# Designing a nanobody against a DNA methyltransferase

The starting design is a nanobody modelled against methylated-DNA--protein-cysteine methyltransferase from unclassified Bacteroidota. All structures and binding effects here are predictions, and experiments might disagree.

Target: MKVQVFEKAYFKSPIGLLELRGSSKGISKIIFLNESDVSDVDFDVVPECLQDCVNQFKEFFAGKRKEFNLLLDYKGSAFQCKVWKKILDIPYGKVLTYSELSEIVRNLDSIRAVASANSKNPIPIIIPCHRVVGVNHKLVGYLGGIWRKEWLLNFESGITQTTLF

Starting nanobody: QVQLVESGGGLVQAGGSLRLSCAASGSFDGFLGTGWYRQAPGKQRELVAAILLLGRTKYADSVKGRFTISRDNAKNTVYLQMNSLKPGDTAVYYCNLKAILSRKLVSYWGQGTQVTVSS

Co-folded model of the target and the binder:
Amino acid sequence: MKVQVFEKAYFKSPIGLLELRGSSKGISKIIFLNESDVSDVDFDVVPECLQDCVNQFKEFFAGKRKEFNLLLDYKGSAFQCKVWKKILDIPYGKVLTYSELSEIVRNLDSIRAVASANSKNPIPIIIPCHRVVGVNHKLVGYLGGIWRKEWLLNFESGITQTTLF
Amino acid sequence: QVQLVESGGGLVQAGGSLRLSCAASGSFDGFLGTGWYRQAPGKQRELVAAILLLGRTKYADSVKGRFTISRDNAKNTVYLQMNSLKPGDTAVYYCNLKAILSRKLVSYWGQGTQVTVSS
């Protein structure tokens, strides 16, 4: 069993509690948590390597940041990493379909493999898998529940919002 | 291009009811959500109620239990039933629709309808 080699921080967001994981090599994972599963969280304790991440999430959910500027340390198969890298290129306020993403990464025969990689995104929100939609712009699914994807898409559709949906 | 037309506003006495309607016309590729905002003189525009693609609703605390949002997909119309109205509900009410058009997440606003609640 390997020794844990990452730091943790917690961020309370409009789409639930986030556990942020990373090291000096960058952000490695974001996990959606139920508040009932973590009772002793100290939100004031933010490791140095995660301080920029917490601050950028504050700015993002306040509507003041549209792009993240963070070092990322995600791992996966060569195909998974190729998919996640292309998802990173989807701008704030825009979407691609799974078909379009599949053609960018490889070809249309890869749609199921692309959808699988999208669902295994280790760093949701920062790697914006919520910006990938299905046929006829159906939401299809999302890591941690489709309601979070719905929320994020509605959030990004506002330009100068004083109050969020 | 989408246009939103609000109707159903007017003058009503405290304790009364109004039903606002917002009819959407035009085309878009995908619906994301719709709702009502309001703005009183000298105040910022605030969310009143929303209904999202999956049917989830949200309400401002000040209107919970008194207002109900609903949507008629066949008529592309969203409604706000406002009961037990108070003078503090006086505002211009704006309809908003959020959608996908040409791979962009877009937001449309109506021109607003005045609601005045007298004591």

Numbering is sequential along each chain rather than by antibody convention. Of the three binding loops, CDR1 meets target His137, Leu153 and Asn154, while CDR2 lies against target Ile146, Glu150 and Phe165. CDR3 pairs its backbone with target Gly93 and Val95. Each trial alters the incumbent, meaning the best design so far, and is judged against it.

## Trial 1: L54W

Binder Leu54 rests against target Ile146 and Glu150, and its backbone hydrogen-bonds to the latter. What does tryptophan do here?

Result: The modelled interaction gets weaker, so leucine stays. No reliable pose emerges, but the large ring may be hard to fit beside the target helix.

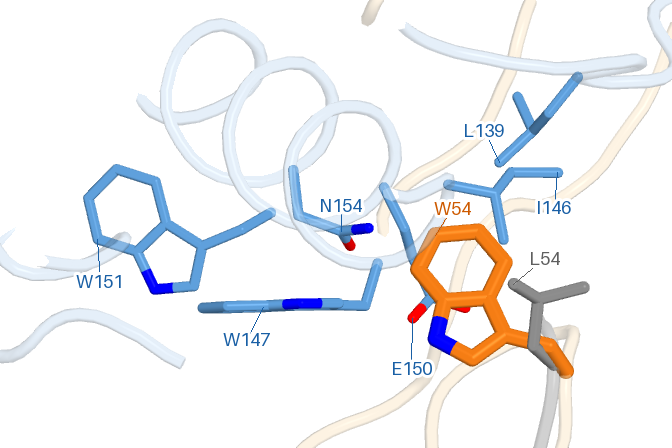
L54W, overlaid on the incumbent's pose, near target Ile146 and Glu150 (old side chain gray, new orange, target blue). Dashes in these pictures mark polar contacts in a single prediction; only those that persist from model to model count as bonds in the text.

## Trial 2: L32T and T34H

Binder Leu32 contacts target Leu153 and hydrogen-bonds through its backbone to Asn154, while binder Thr34 grazes target Phe165. How do threonine and histidine fare?

Result: The variant is a far poorer predicted binder and is dropped. Its placement is uncertain. Lost hydrophobic contact or crowding by histidine could be responsible.

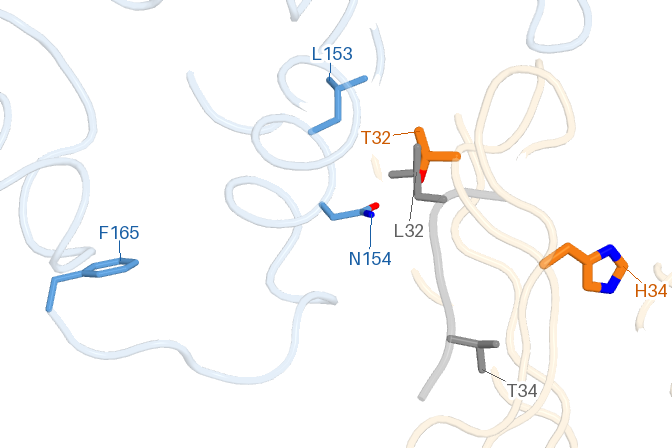
L32T and T34H with target Leu153, Asn154 and Phe165.

## Trial 3: D29G

Binder Asp29 lies against target His137. What if glycine removes the side chain?

Result: Predicted binding weakens, and aspartate remains. Without a dependable pose, one can only suggest that glycine gives up the histidine contact or loosens CDR1.

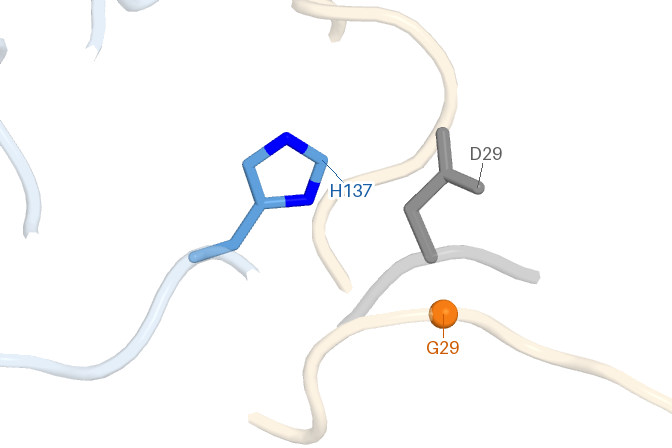
D29G beside target His137.

## Trial 4: K104W

Binder Lys104 touches target Lys94. What follows from replacing it with tryptophan?

Result: The modelled interaction gets stronger, and K104W joins the incumbent. Tryptophan covers target Gly93 and Lys94, and binder Arg103 now reaches that lysine too. The ring probably adds packing surface while removing repulsion between positive charges.

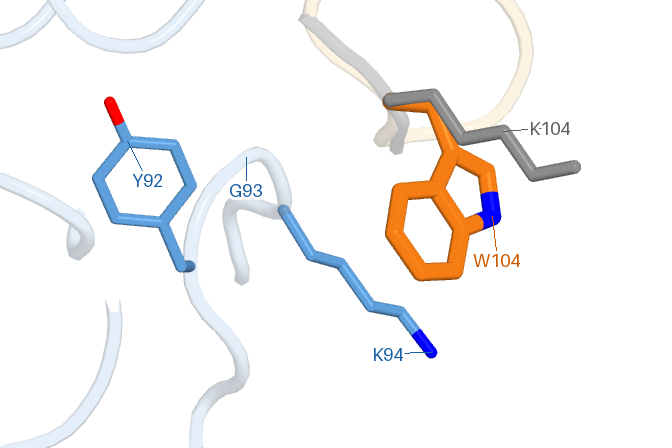
K104W with target Tyr92, Gly93 and Lys94.

## Trial 5: L54I and K58F

Binder Leu54 meets target Ile146 and Glu150, and binder Lys58 meets target Phe165. How do isoleucine and phenylalanine compare?

Result: Together they make a poorer predicted binder, so neither is kept. Isoleucine preserves leucine's contacts and phenylalanine shifts to target Trp147 and Trp151, but binder Leu53 leaves target Leu139. That loss may matter, though neither replacement can be blamed individually.

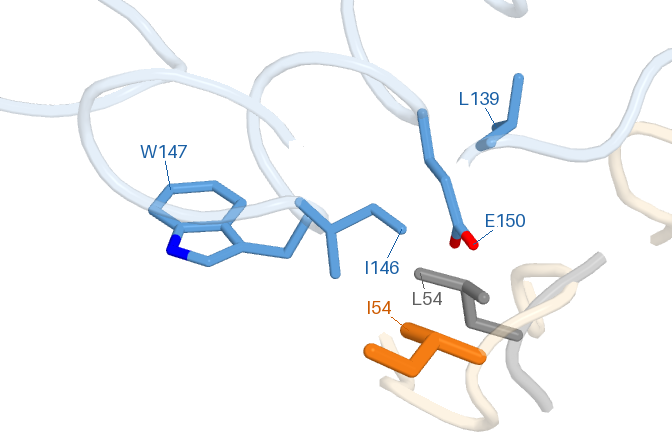
L54I with target Leu139, Ile146 and Glu150.

## Trial 6: L105T

Binder Leu105 pairs backbones with target Gly93 and nestles among target Val95, Leu153, Glu156 and Ser157. What happens with the smaller, polar threonine?

Result: The modelled interaction gets weaker, leaving the incumbent unchanged. Threonine adds a hydrogen bond to target Gly93 but loses Val95, Leu153 and Glu156. Filling this partly hydrophobic pocket seems worth more than the extra bond.

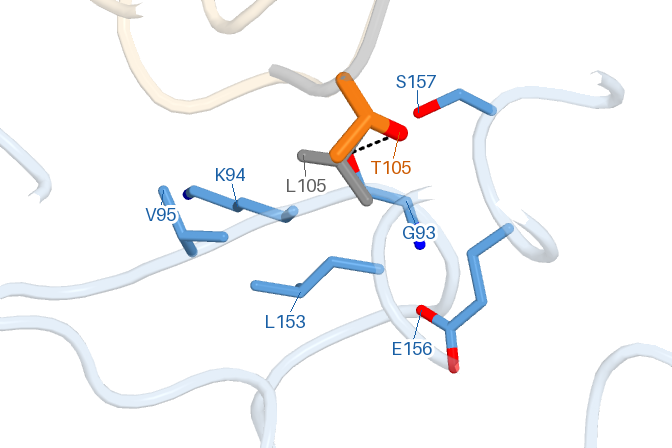
L105T with target Gly93, Val95 and Leu153.

## Trial 7: R103W and W104R

Binder Arg103 touches target Lys94, pairs backbones with Val95 and forms a salt bridge with Glu100. Binder Trp104 covers target Gly93 and Lys94. What if the two trade places?

Result: Predicted binding is far weaker, and the swap is discarded. No trustworthy pose is found. Disrupting the salt bridge and returning a positive charge beside target Lys94 could both contribute.

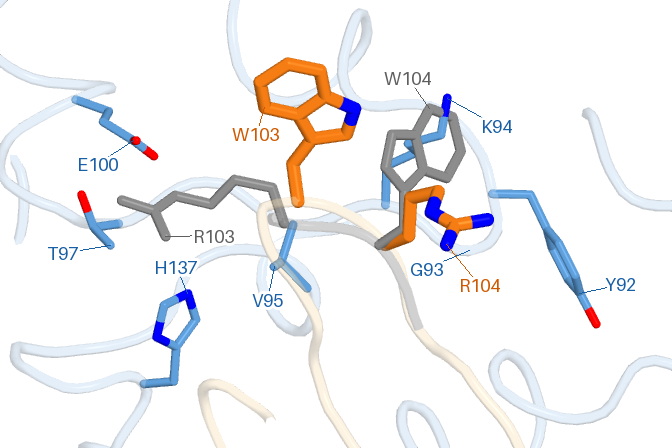
R103W and W104R with target Lys94, Val95 and Glu100.

## Trial 8: L52Q

In the incumbent, binder Leu52 leans on target Glu150. How does glutamine do?

Result: The modelled interaction is about the same, and leucine is retained. Glutamine touches target Glu150 and Asn154, while binder Leu47 loses target Phe165. The gain and loss may cancel.

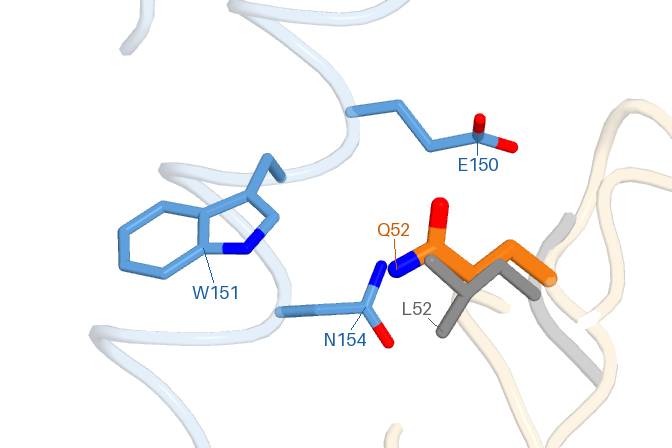
L52Q with target Glu150, Trp151 and Asn154.

## Trial 9: L54E

Binder Leu54 still contacts target Ile146 and Glu150. What does negatively charged glutamate change?

Result: Predicted binding holds roughly level, so the incumbent stands. Glutamate finds no lasting contact, binder Leu32 loses its bond to target Asn154, and binder Lys98 leaves target Ser157. The contacts do not explain why this costs so little.

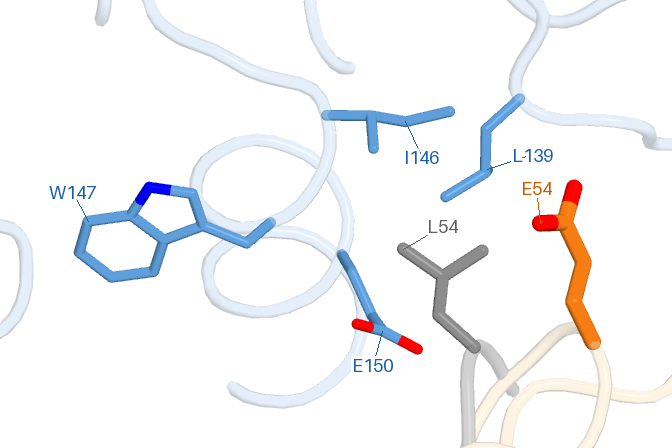
L54E with target Ile146 and Glu150.

## Trial 10: K58Y

Binder Lys58 sits against target Phe165. What comes of tyrosine here?

Result: This is a better predicted binder and becomes the incumbent. Tyrosine lies against target Trp151, and the backbone of binder Gly33 gains a hydrogen bond to target Asn154. Aromatic packing may help, though phenylalanine also reached that tryptophan in trial 5. The difference could lie in tyrosine's hydroxyl or that trial's L54I.

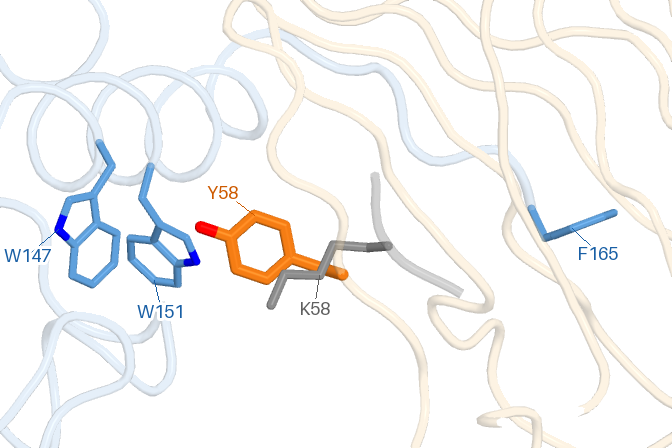
K58Y with target Trp147, Trp151 and Phe165.

## Trial 11: D29N

Binder Asp29 contacts target His137. How does its neutral counterpart, asparagine, compare?

Result: The modelled interaction gets weaker, and aspartate stays. Asparagine only brushes target His137, and binder Arg103 loses a hydrogen bond to that residue, although binder Ser107 gains a backbone bond to target Ser157. Taken with D29G, this suggests the carboxylate helps hold the histidine.

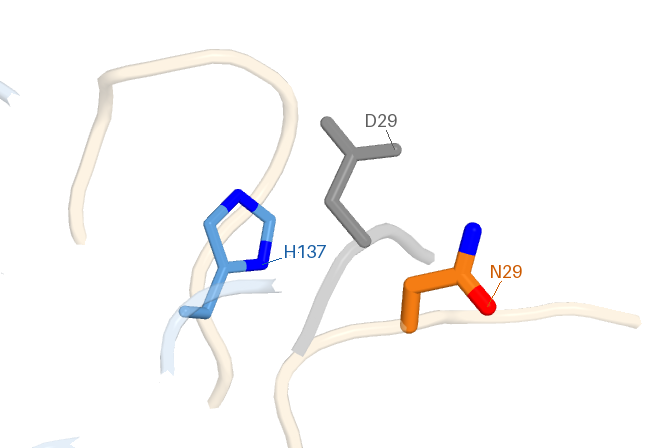
D29N beside target His137.

## Trial 12: Y58D and S107N

Binder Tyr58 rests on target Trp151, while binder Ser107 skims target Ser157. What do aspartate and asparagine bring?

Result: The pair yields a poorer predicted binder and is set aside. Asparagine hydrogen-bonds to target Gln161 and the Ser157 backbone, but aspartate has no stable partner, and binder Gly33 loses its bond to target Asn154. Removing the ring plausibly outweighs the new bonds, though the effects are not separated.

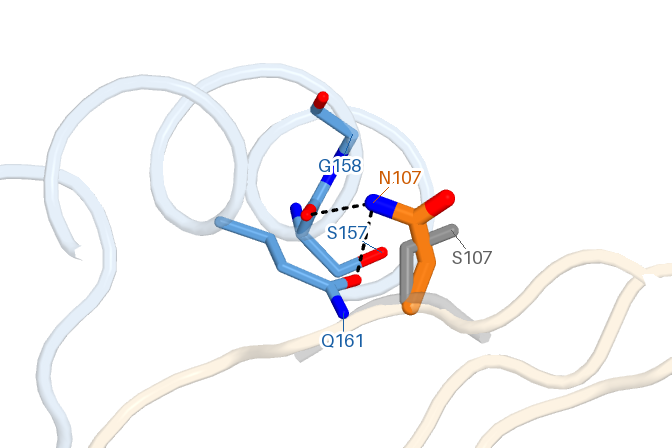
S107N with target Ser157 and Gln161.

## Trial 13: L105P

Binder Leu105 occupies the pocket by target Val95 and Leu153, bonding backbone to backbone with Gly93. What is proline's effect?

Result: The modelled interaction gets much weaker, so the replacement is rejected. The pose is unresolved, but proline lacks an amide hydrogen and constrains the backbone, which probably disrupts the pairing.

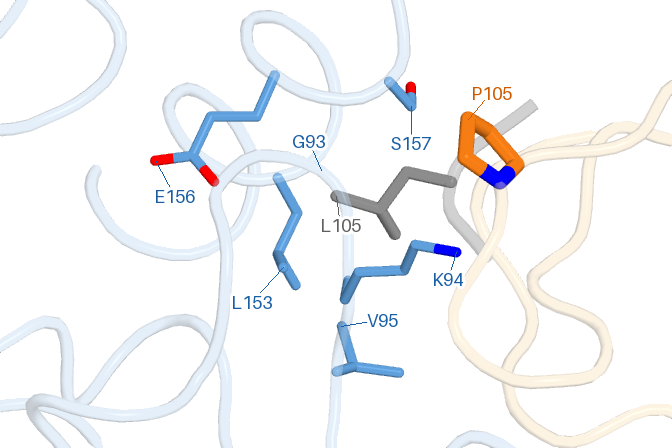
L105P with target Gly93, Val95 and Leu153.

## Trial 14: K98R and L105I

Binder Lys98 touches target Asn154 and Ser157, and binder Leu105 sits among target Gly93, Val95, Leu153, Glu156 and Ser157. How do arginine and isoleucine perform?

Result: A better predicted binder emerges, and both replacements carry forward. Isoleucine keeps leucine's contacts, while arginine additionally reaches target Ile159 and Phe165. Binder Ala50, Trp104 and Trp109 gain contact with target Phe165, Pro91 and Ile159, respectively. The broader packing likely helps, but neither replacement is tested alone.

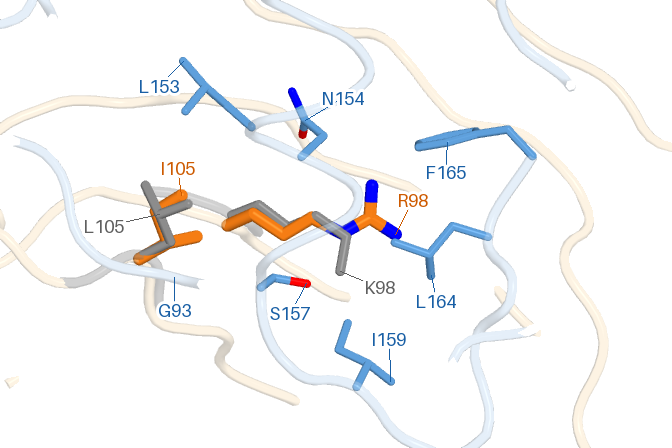
K98R and L105I with target Gly93, Leu153, Ile159 and Phe165.

## Trial 15: L52R

Binder Leu52 now contacts target Glu150, Asn154 and Phe165. What happens with arginine?

Result: The modelled interaction gets weaker, and leucine remains. Arginine keeps those partners and adds target Leu164, binder Tyr37 engages target Thr163, and binder Arg98 hydrogen-bonds to target Asn154. These gains do not explain the decline, which might reflect the cost of burying a charge.

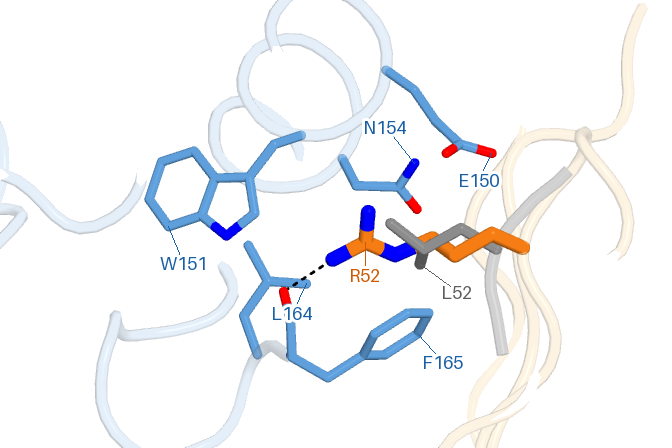
L52R with target Glu150, Asn154, Leu164 and Phe165.

## K58Y, K98R, K104W and L105I together

The best design overall carries these four replacements and is a far better predicted binder than the start, with a confidently modelled interface.

Final nanobody: QVQLVESGGGLVQAGGSLRLSCAASGSFDGFLGTGWYRQAPGKQRELVAAILLLGRTYYADSVKGRFTISRDNAKNTVYLQMNSLKPGDTAVYYCNLRAILSRWIVSYWGQGTQVTVSS

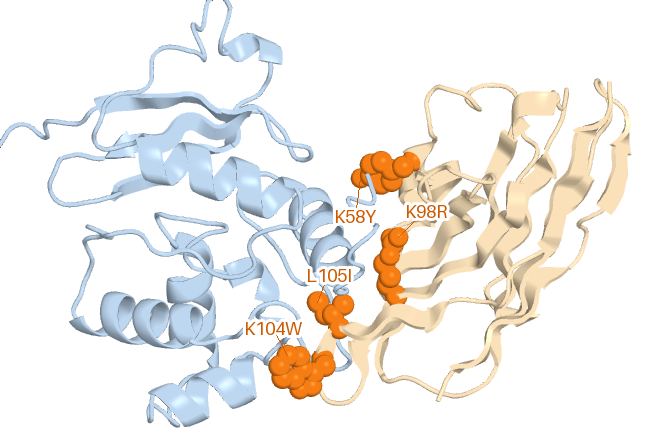
The final complex, with the target pale blue, the binder pale orange and the replaced side chains as orange spheres.

## What does this target want from a binder?

The predictions favor a CDR3 that pairs its backbone with target Gly93 and Val95. Along it, they favor arginine at binder position 103 facing target Glu100, tryptophan at 104 over target Lys94, and a branched hydrophobic residue at 105 beside target Leu153. Arginine at binder position 98, reaching target Ile159 and Phe165, is supported only in combination with L105I.

Elsewhere they favor binder Asp29 at target His137 and binder Tyr58 at target Trp151. Leucine suits binder positions 52 and 54, although glutamine and glutamate, respectively, do about as well.

They disfavor threonine or proline at binder position 105, glycine or asparagine at 29, tryptophan at 54, arginine at 52, swapping 103 with 104, and combining L32T with T34H. Extra hydrogen bonds alone do not ensure stronger predicted binding, particularly when existing packing is lost.